# Fitting a nanobody to a cold-shock domain

How can a binder grip a surface where hydrophobic side chains sit among charges and exposed backbone? It must cover the nonpolar parts while leaving buried polar groups with partners. Here the surface is formed by strands and loops of a cold-shock DNA-binding domain protein from the Bacteroidota/Chlorobiota group, and the binder is a nanobody.

Target sequence: MAARRGVVKWFDAKKGYGFIIHPEGGADIFVHYSQIISERRFKTLRTGQIVEFELHEGPKGLHARNVVPLDEVQRKAASGERTPRQQQSHSLSRS

Starting nanobody: EVQLVESGGGLVQAGGSLRLSCVASGITFFYDLQAWYRQPPGNERDWVATINSGETLYADSVKGRFTVSRDNAKNTLYLQMNSLEPEDTATYYCWDTKNSIWGQGTLVTVSS

Backbone model:
């Protein structure tokens, strides 16, 4: 219910699900691709990615809803990588 | 205010060891997840290790060589790096999940 932040433990893009490391310890938190809030067509996550999410408990254990990738790994990088999607001014630096 | 400061980086020969520290001020680490990331020159920031109250986890590239720990009494997160390789050269950053903040980084250069 309250929004939480965490780090993705792994995500299988072919199967469309994975787990987030529980920020306070305990069982891993299941995440299904349908809960990823992104405008990209292919919704996926990467190991180590920082996300914000709502933590819920259901019959199968803990799961995340409304998962927002906080995409801070790139503060910017946008250059030279995938075809120039030049974007944004970005901004923030993490350093 | 809230701030994280990394230290302990430097130049070291391949095979050597370093211990990085991240000292927090304005917050405590007791119940939060913290993590180490690194940014090799000219590349994106990569995940290195995570610690929370129940477990530690490591990227495959550092597993067995790096150990994350913390000392709550000193409000300090550590990364012990052993058997360093040139590919470990990067600026290392700590991150605190509760406040979503980064330190300014400490440079580690591993020469062959």
């Amino acid at each position: 219910m309250a929004a939480r932040r965490g780090v993705v433990k792994w995500f299988d893009a072919k199967k469309g699900y994975g787990f987030i490391i529980h920020p306070e310890g305990g069982a891993d938190i299941f995440v299904h691709y349908s809960q990823i809030i992104s405008e990209r067509r292919f919704k996926t996550l990467r190991t180590g990615q920082i996300v914000e999410f709502e933590l819920h408990e259901g019959p199968k254990g803990l799961h995340a809803r409304n998962v927002v990738p906080l995409d801070e790994v790139q503060r910017k990088a946008a250059s030279g990588e995938r075809t120039p999607r030049q974007q944004q001014s970005h901004s923030l630096s993490r350093s | 205010e809230v701030q994280l400061v990394e230290s302990g980086g430097g130049l070291v020969q391949a095979g050597g060891s370093l211990r990085l520290s991240c000292v927090a001020s304005g917050i405590t680490f007791f119940y939060d997840l913290q993590a180490w990331y690194r940014q090799p020159p000219g590349n994106e920031r990569d995940w290195v290790a995570t610690i929370n109250s129940g477990e530690t986890l490591y990227a495959d590239s550092v597993k067995g060589r790096f150990t994350v720990s913390r000392d709550n009494a000193k409000n300090t997160l550590y990364l012990q790096m052993n058997s360093l390789e040139p590919e470990d050269t990067a600026t290392y950053y700590c991150w605190d999940t509760k406040n979503s903040i980064w330190g300014q980084g400490t440079l580690v250069t591993v020469s062959s």

The structures are computed models, and every effect on binding is a prediction drawn from them. Numbering is sequential along each chain, with no antibody scheme. All mutations are in the binder, mostly in its variable loops, CDR1 to CDR3. Each variant is built on and compared with the current lead, initially the starting nanobody.

## 1. N52→L

In CDR2, N52 hydrogen-bonds to the backbone of target H22. What happens with a nonpolar side chain of similar size?

Result: Predicted binding is greatly reduced. L52 only grazes the target loop, and the binder moves, separating its L33 from target P23 and its T50 from target I21. Leucine cannot replace the amide's hydrogen bond, which probably helps position the binder.

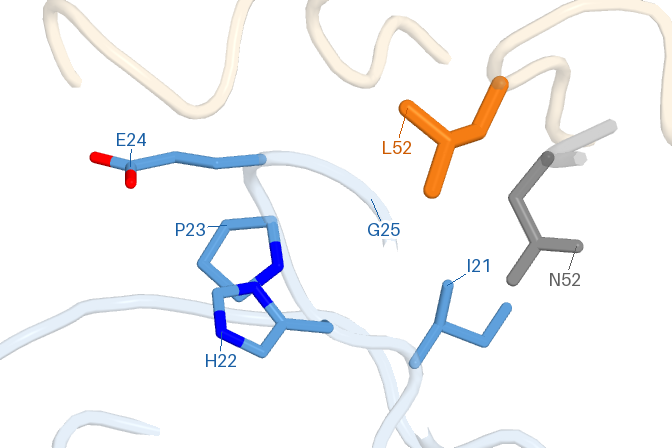
N52→L beside target I21 through G25, with the old side chain gray, the new one orange and target residues blue. Here and below, any dashes link polar atoms that lie close in one sampled model; the text goes by what most predictions agree on, which may be fewer bonds.

## 2. Y31→D

Y31 in CDR1 lies at the fringe of target P23 and E24. How does a small acid fare here?

Result: The mutation is predicted to impair binding. D31 is just as peripheral, but the binder repositions and loses backbone hydrogen bonds to target P23 and E24. Repulsion from E24 or loss of the ring's support for CDR1 could be responsible.

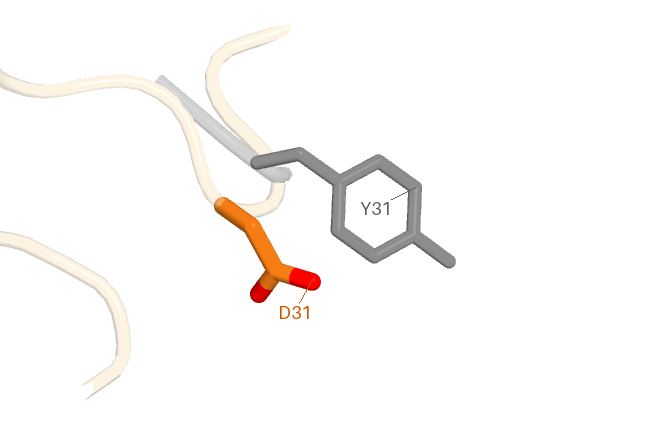
Y31→D, with no target residue near enough to draw.

## 3. T50→F

T50 in CDR2 rests against target I21. What does an aromatic ring do to this contact?

Result: Predicted binding is reduced. F50 still meets I21, but the binder shifts, and its N52 and S53 lose their hydrogen bonds to the target loop. The ring seems too bulky to fit without displacing its neighbors.

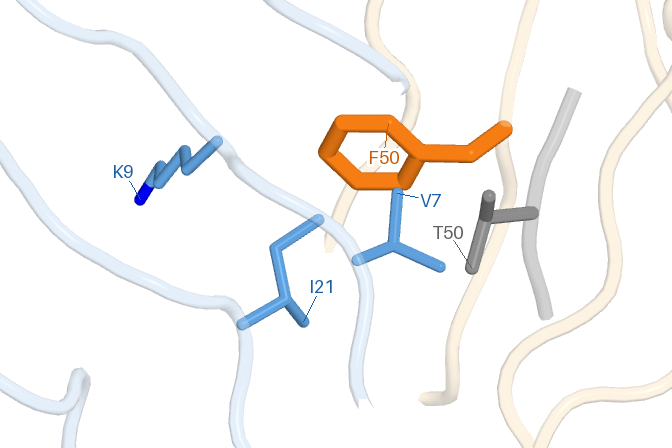
T50→F with target V7, K9 and I21.

## 4. S100→F

S100 in CDR3 lies against target R5. How does a large hydrophobic replacement compare?

Result: Predicted binding falls sharply. F100 reaches target L70 and Q74 as well as R5, but the repositioned binder loses its hold on target P23 and T50's contact with target I21. The added surface apparently comes at the expense of more valuable contacts.

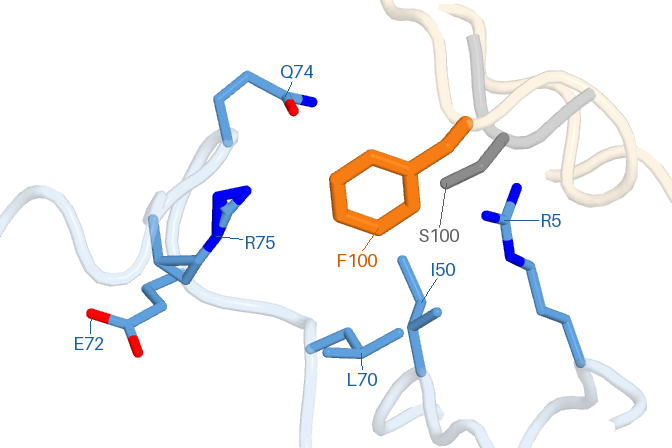
S100→F with target residues including R5, L70 and Q74.

## 5. S53→Y

S53 in CDR2 hydrogen-bonds to the backbone of target E24. What follows when tyrosine takes its place?

Result: The change is predicted to impair binding. Y53 keeps a hydrogen bond there and leans on target E24 and G25. However, binder L33 loses its backbone bond to target P23, and binder T50 leaves target I21, suggesting that the ring's bulk disturbs the wider fit.

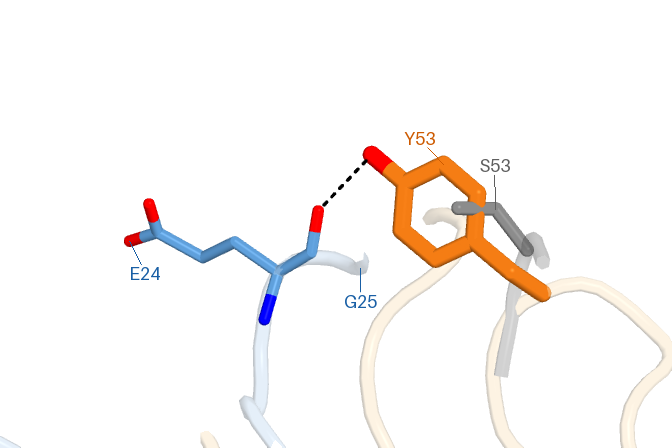
S53→Y with target E24 and G25.

## 6. N52→E

How does a longer, acidic side chain compare with N52, the partner of target H22's backbone?

Result: Predicted binding is much reduced, and the model finds no reliable arrangement of the complex. A carboxylate cannot donate a hydrogen bond as the amide can, and it adds negative charge near target E24. Either might matter.

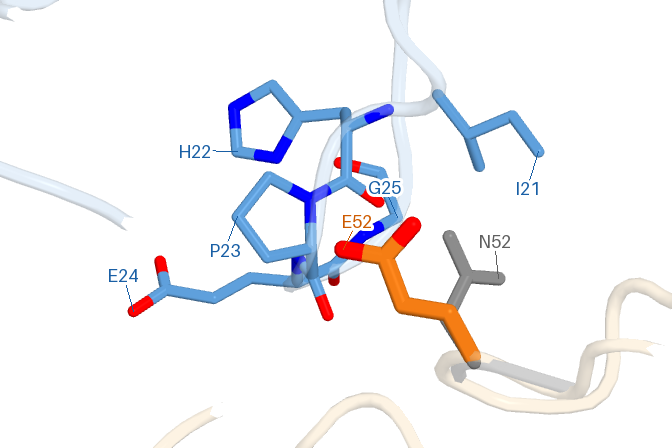
N52→E overlaid on the current lead's pose, with target I21 through G25.

## 7. L57→D

L57 in CDR2 touches target K9 and I21. With both a lysine and a hydrophobic residue nearby, what does aspartate do?

Result: The mutation is predicted to impair binding severely. D57 forms no lasting contact, even with K9, and the binder shifts, losing L33's hold on target P23. This position probably serves to cover I21, a job that suits a short acid poorly.

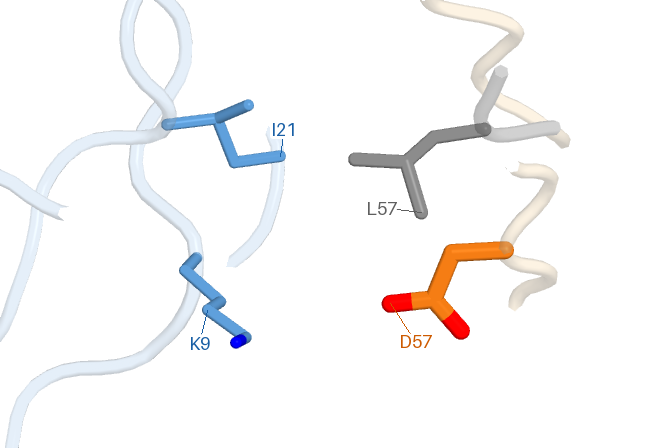
L57→D with target K9 and I21.

## 8. L33→A

L33 in CDR1 contacts target V7, I21 and P23, and forms a backbone-to-backbone hydrogen bond with P23. What is the effect of trimming it to a methyl group?

Result: Predicted binding is reduced. A33 keeps the backbone bond but gives up the hydrophobic contacts, while binder T97 loses its hydrogen bonds to target R5. Leucine's side chain likely fills space that alanine cannot.

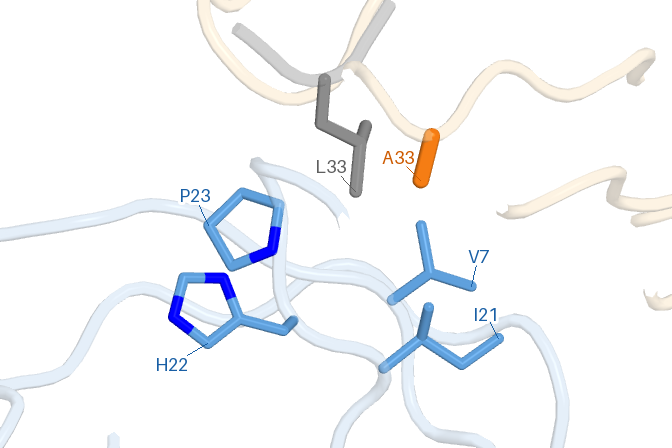
L33→A with target V7, I21, H22 and P23.

## 9. L33→Y, T50→S, N99→S, S100→D

Binder L33 covers target V7, I21 and P23, and T50 meets I21. In CDR3, N99 brushes target R5 and S100 rests against it. How do these mutations fare together?

Result: Predicted binding drops steeply, with no dependable model of the complex. Altering the hydrophobic fit around I21 is a plausible cause, but no single mutation can be blamed.

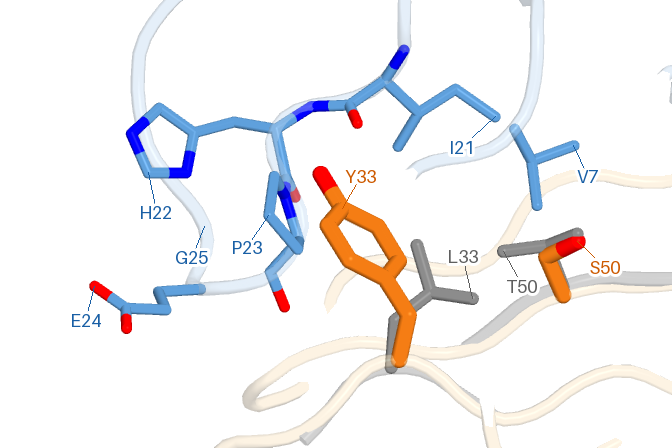
L33→Y and T50→S overlaid on the current lead's pose, with target residues including V7, I21 and P23.

## 10. L33→I, S53→G, L57→I, W95→F

Binder L33 and L57 share target I21, S53 bonds to target E24's backbone, and W95 in CDR3 lies against target I50. What comes of changing their shapes while keeping the hydrophobic positions hydrophobic?

Result: The set is predicted to impair binding heavily, and the binder's placement is uncertain. Similar chemistry need not mean similar fit, and glycine may loosen CDR2, though the effects cannot be separated.

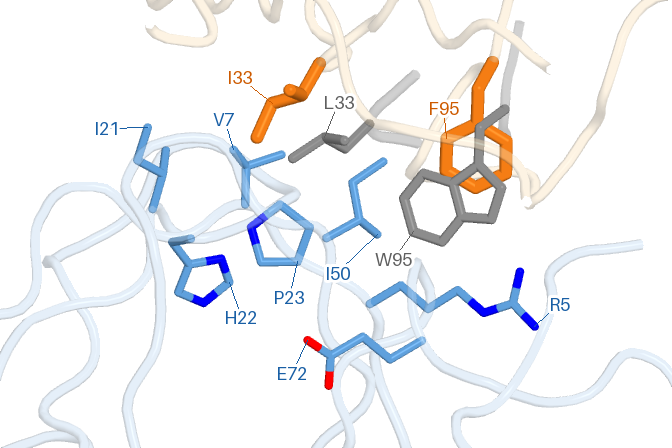
L33→I and W95→F with target residues including V7, I21, P23 and I50.

## 11. G54→R

G54 in CDR2 has only a glancing contact with target G25. What does a long, positive side chain do here?

Result: Predicted binding is improved, and this variant becomes the current lead. R54 lies along target G25, hydrogen-bonds to G26's backbone and forms a salt bridge with D28. These gains apparently outweigh its proximity to positive target K9 and a shift that costs binder T97 a backbone bond to target R5.

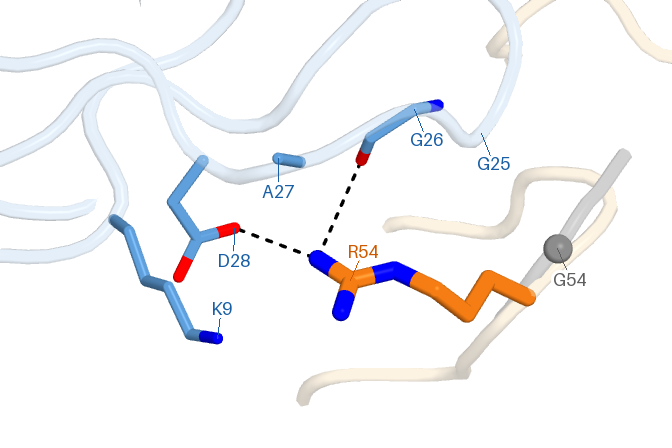
G54→R with target K9 and G25 through D28.

## 12. T97→S

T97 in CDR3 hydrogen-bonds to the backbone of target R5. What is the effect of removing its methyl group?

Result: The mutation is predicted to improve binding and joins R54 in the current lead. S97 merely brushes target R5 and P23, so local contacts do not explain the gain. Elsewhere, binder L57 leaves target K9, and framework E44 forms a salt bridge with target R75, which may contribute.

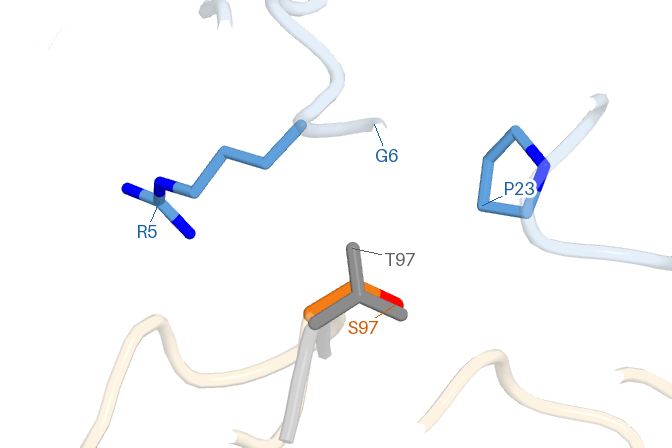
T97→S with target R5, G6 and P23.

## 13. N52→H

N52 still bonds to target H22's backbone. How does histidine, a polar ring, behave in its place?

Result: Predicted binding is far weaker. H52 contacts target I21 but does not reproduce the hydrogen bond. Together with the leucine and glutamate variants, this suggests that the site needs asparagine's particular reach and geometry.

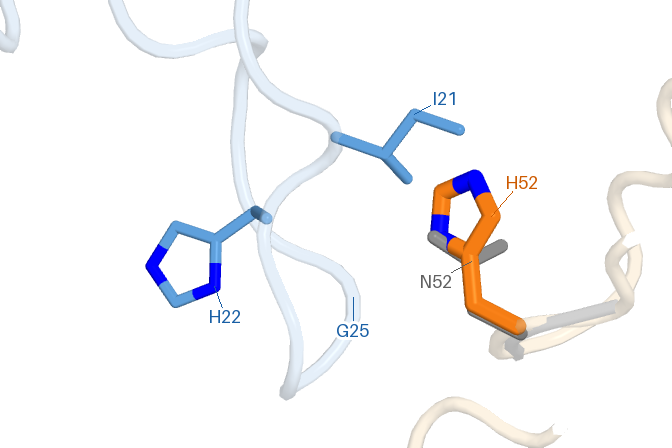
N52→H with target I21, H22 and G25.

## 14. L33→E, R54→P, N99→Y, S100→P

Binder L33 covers the target's hydrophobic patch, R54 pairs with target D28, and N99 and S100 sit by target R5. What happens with an acid, a tyrosine and two prolines in these positions?

Result: Predicted binding is greatly reduced, and no trustworthy pose emerges. The set puts charge against nonpolar surface, removes the arginine needed for the salt bridge and constrains two loops. Any of these could contribute.

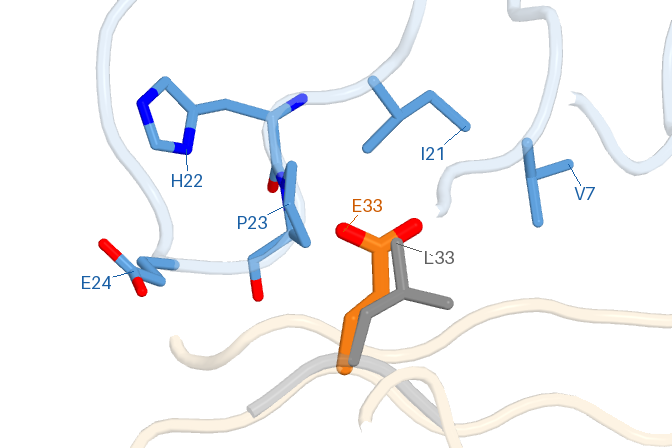
L33→E overlaid on the current lead's pose, with target V7 and I21 through E24.

## 15. Y31→I, L33→W, L57→S, S97→E

Binder L33 and L57 both touch target I21, while Y31 skims target P23 and E24, and S97 skims R5 and P23. How does this redistribution of bulk and charge fare?

Result: The combination is predicted to impair binding substantially, leaving the complex poorly defined. Tryptophan may crowd the patch while serine leaves I21 exposed, but neither is tested alone.

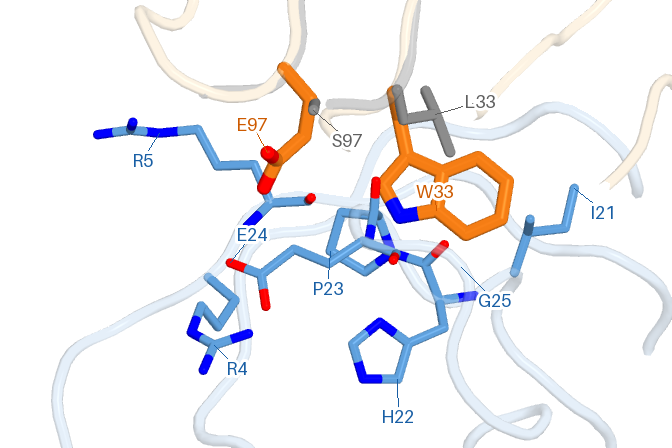
L33→W and S97→E overlaid on the current lead's pose, with target residues including R5, I21 and P23.

## 16. D32→T, S53→P, L57→V, S100→N

D32 in CDR1 sits near the like-charged target E24. Binder S53 bonds to E24's backbone, L57 touches target I21, and S100 meets target R5. What is their combined response to these replacements?

Result: Predicted binding is improved, and the whole set enters the current lead. T32 lightly meets target P23, P53 nestles against E24 and G25, V57 retains I21, and N100 retains R5. Binder W47 takes over target V7 from L33, and S97 gains a backbone bond to target R5. Relief of charge repulsion or a stiffer CDR2 may help, though credit belongs only to the group.

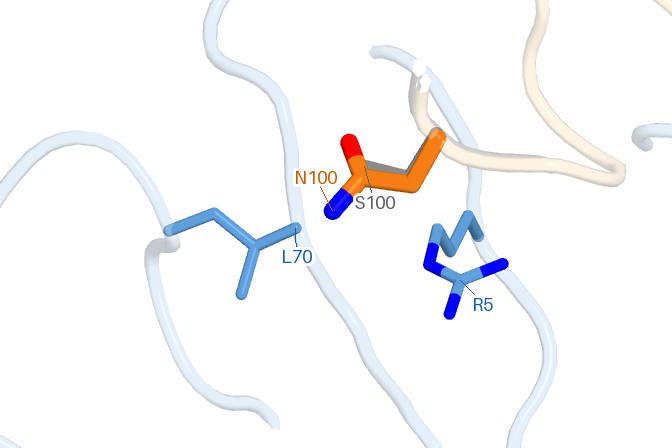
S100→N with target R5 and L70.

## 17. Y31→F

Y31 remains on the outskirts of target P23 and E24. What does removing its hydroxyl do?

Result: Predicted binding is essentially unchanged, so the current lead keeps tyrosine. F31 makes the same faint contacts. The hydroxyl appears dispensable, which fits the earlier aspartate's penalty coming from added charge or the missing ring.

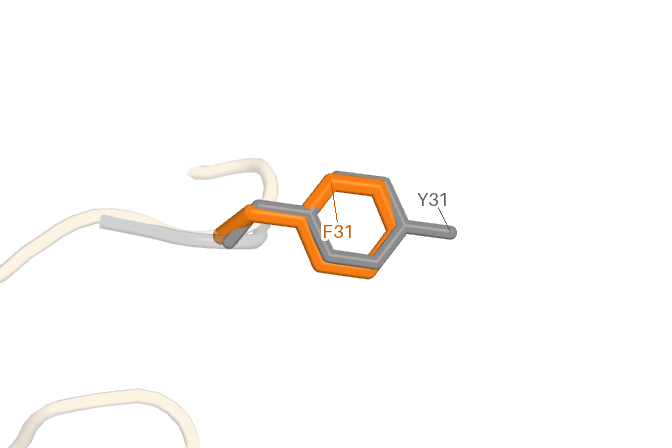
Y31→F, with no target residue within drawing range.

## 18. L33→V

L33 now touches target I21 and P23 and keeps its backbone bond to P23. How does a shorter branched side chain compare?

Result: Predicted binding is markedly reduced. V33 preserves both interactions with P23 but no longer reaches I21, although binder T50 picks up target V7. As with alanine, insufficient reach is the likely problem.

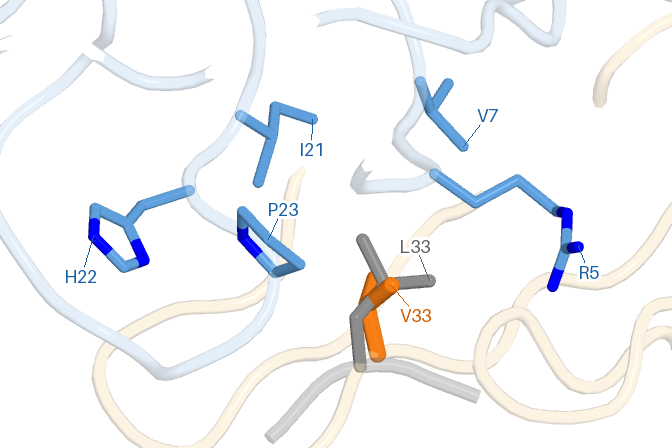
L33→V with target residues including V7, I21 and P23.

## 19. Y31→S, T32→G, L33→E, R54→L

Binder Y31 and T32 border target P23, L33 covers target I21 and P23, and R54 engages target G25, G26 and D28. What follows from a more polar CDR1 and a nonpolar position 54?

Result: The mutations are predicted to impair binding severely, and the model cannot place the binder with confidence. Charge at the hydrophobic patch and loss of arginine's polar contacts are plausible causes, but are not isolated.

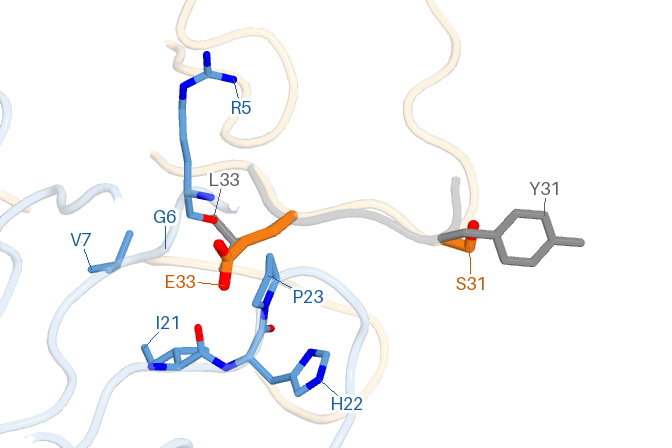
L33→E and Y31→S overlaid on the current lead's pose, with target residues including V7, I21 and P23.

## What this target wants

The best design is variant 16, carrying D32→T, S53→P, G54→R, L57→V, T97→S and S100→N. Its predicted binding is greatly improved over the start, and its interface is modeled with confidence.

Final nanobody: EVQLVESGGGLVQAGGSLRLSCVASGITFFYTLQAWYRQPPGNERDWVATINPRETVYADSVKGRFTVSRDNAKNTLYLQMNSLEPEDTATYYCWDSKNNIWGQGTLVTVSS

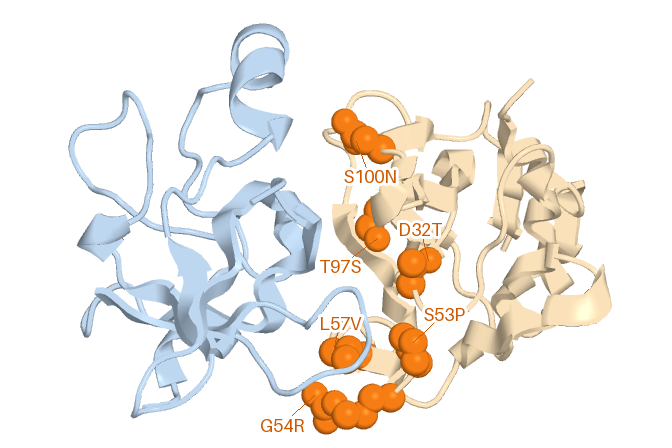
The final complex, with the target pale blue, the binder pale orange and side chains that differ from the start as orange spheres.

The predictions favor closely fitted cover for target I21 and P23: leucine at binder position 33, a compact residue such as threonine at 50, and an aliphatic one at 57. Along the adjoining target loop, they favor asparagine at binder position 52 to bond with H22's backbone, and arginine at 54 to reach G25, G26 and D28. Serine is favored over threonine at 97, beside target R5. Binder T32, P53, V57 and N100 are supported only as a set, while position 31 accepts either tyrosine or phenylalanine.

Other contacts persist without being tested individually. Binder Y37, W95 and W102 surround target I50, binder W47 covers target V7, T47 and G48, binder E55 pairs with target K9, and the backbone of binder K98 bonds to target R5.

The predictions argue against shortening binder L33, replacing N52, putting aspartate at 31 or 57, or adding aromatic bulk at 50, 53 or 100. Extra contact area appears useful only when it preserves the fit around target I21 and P23.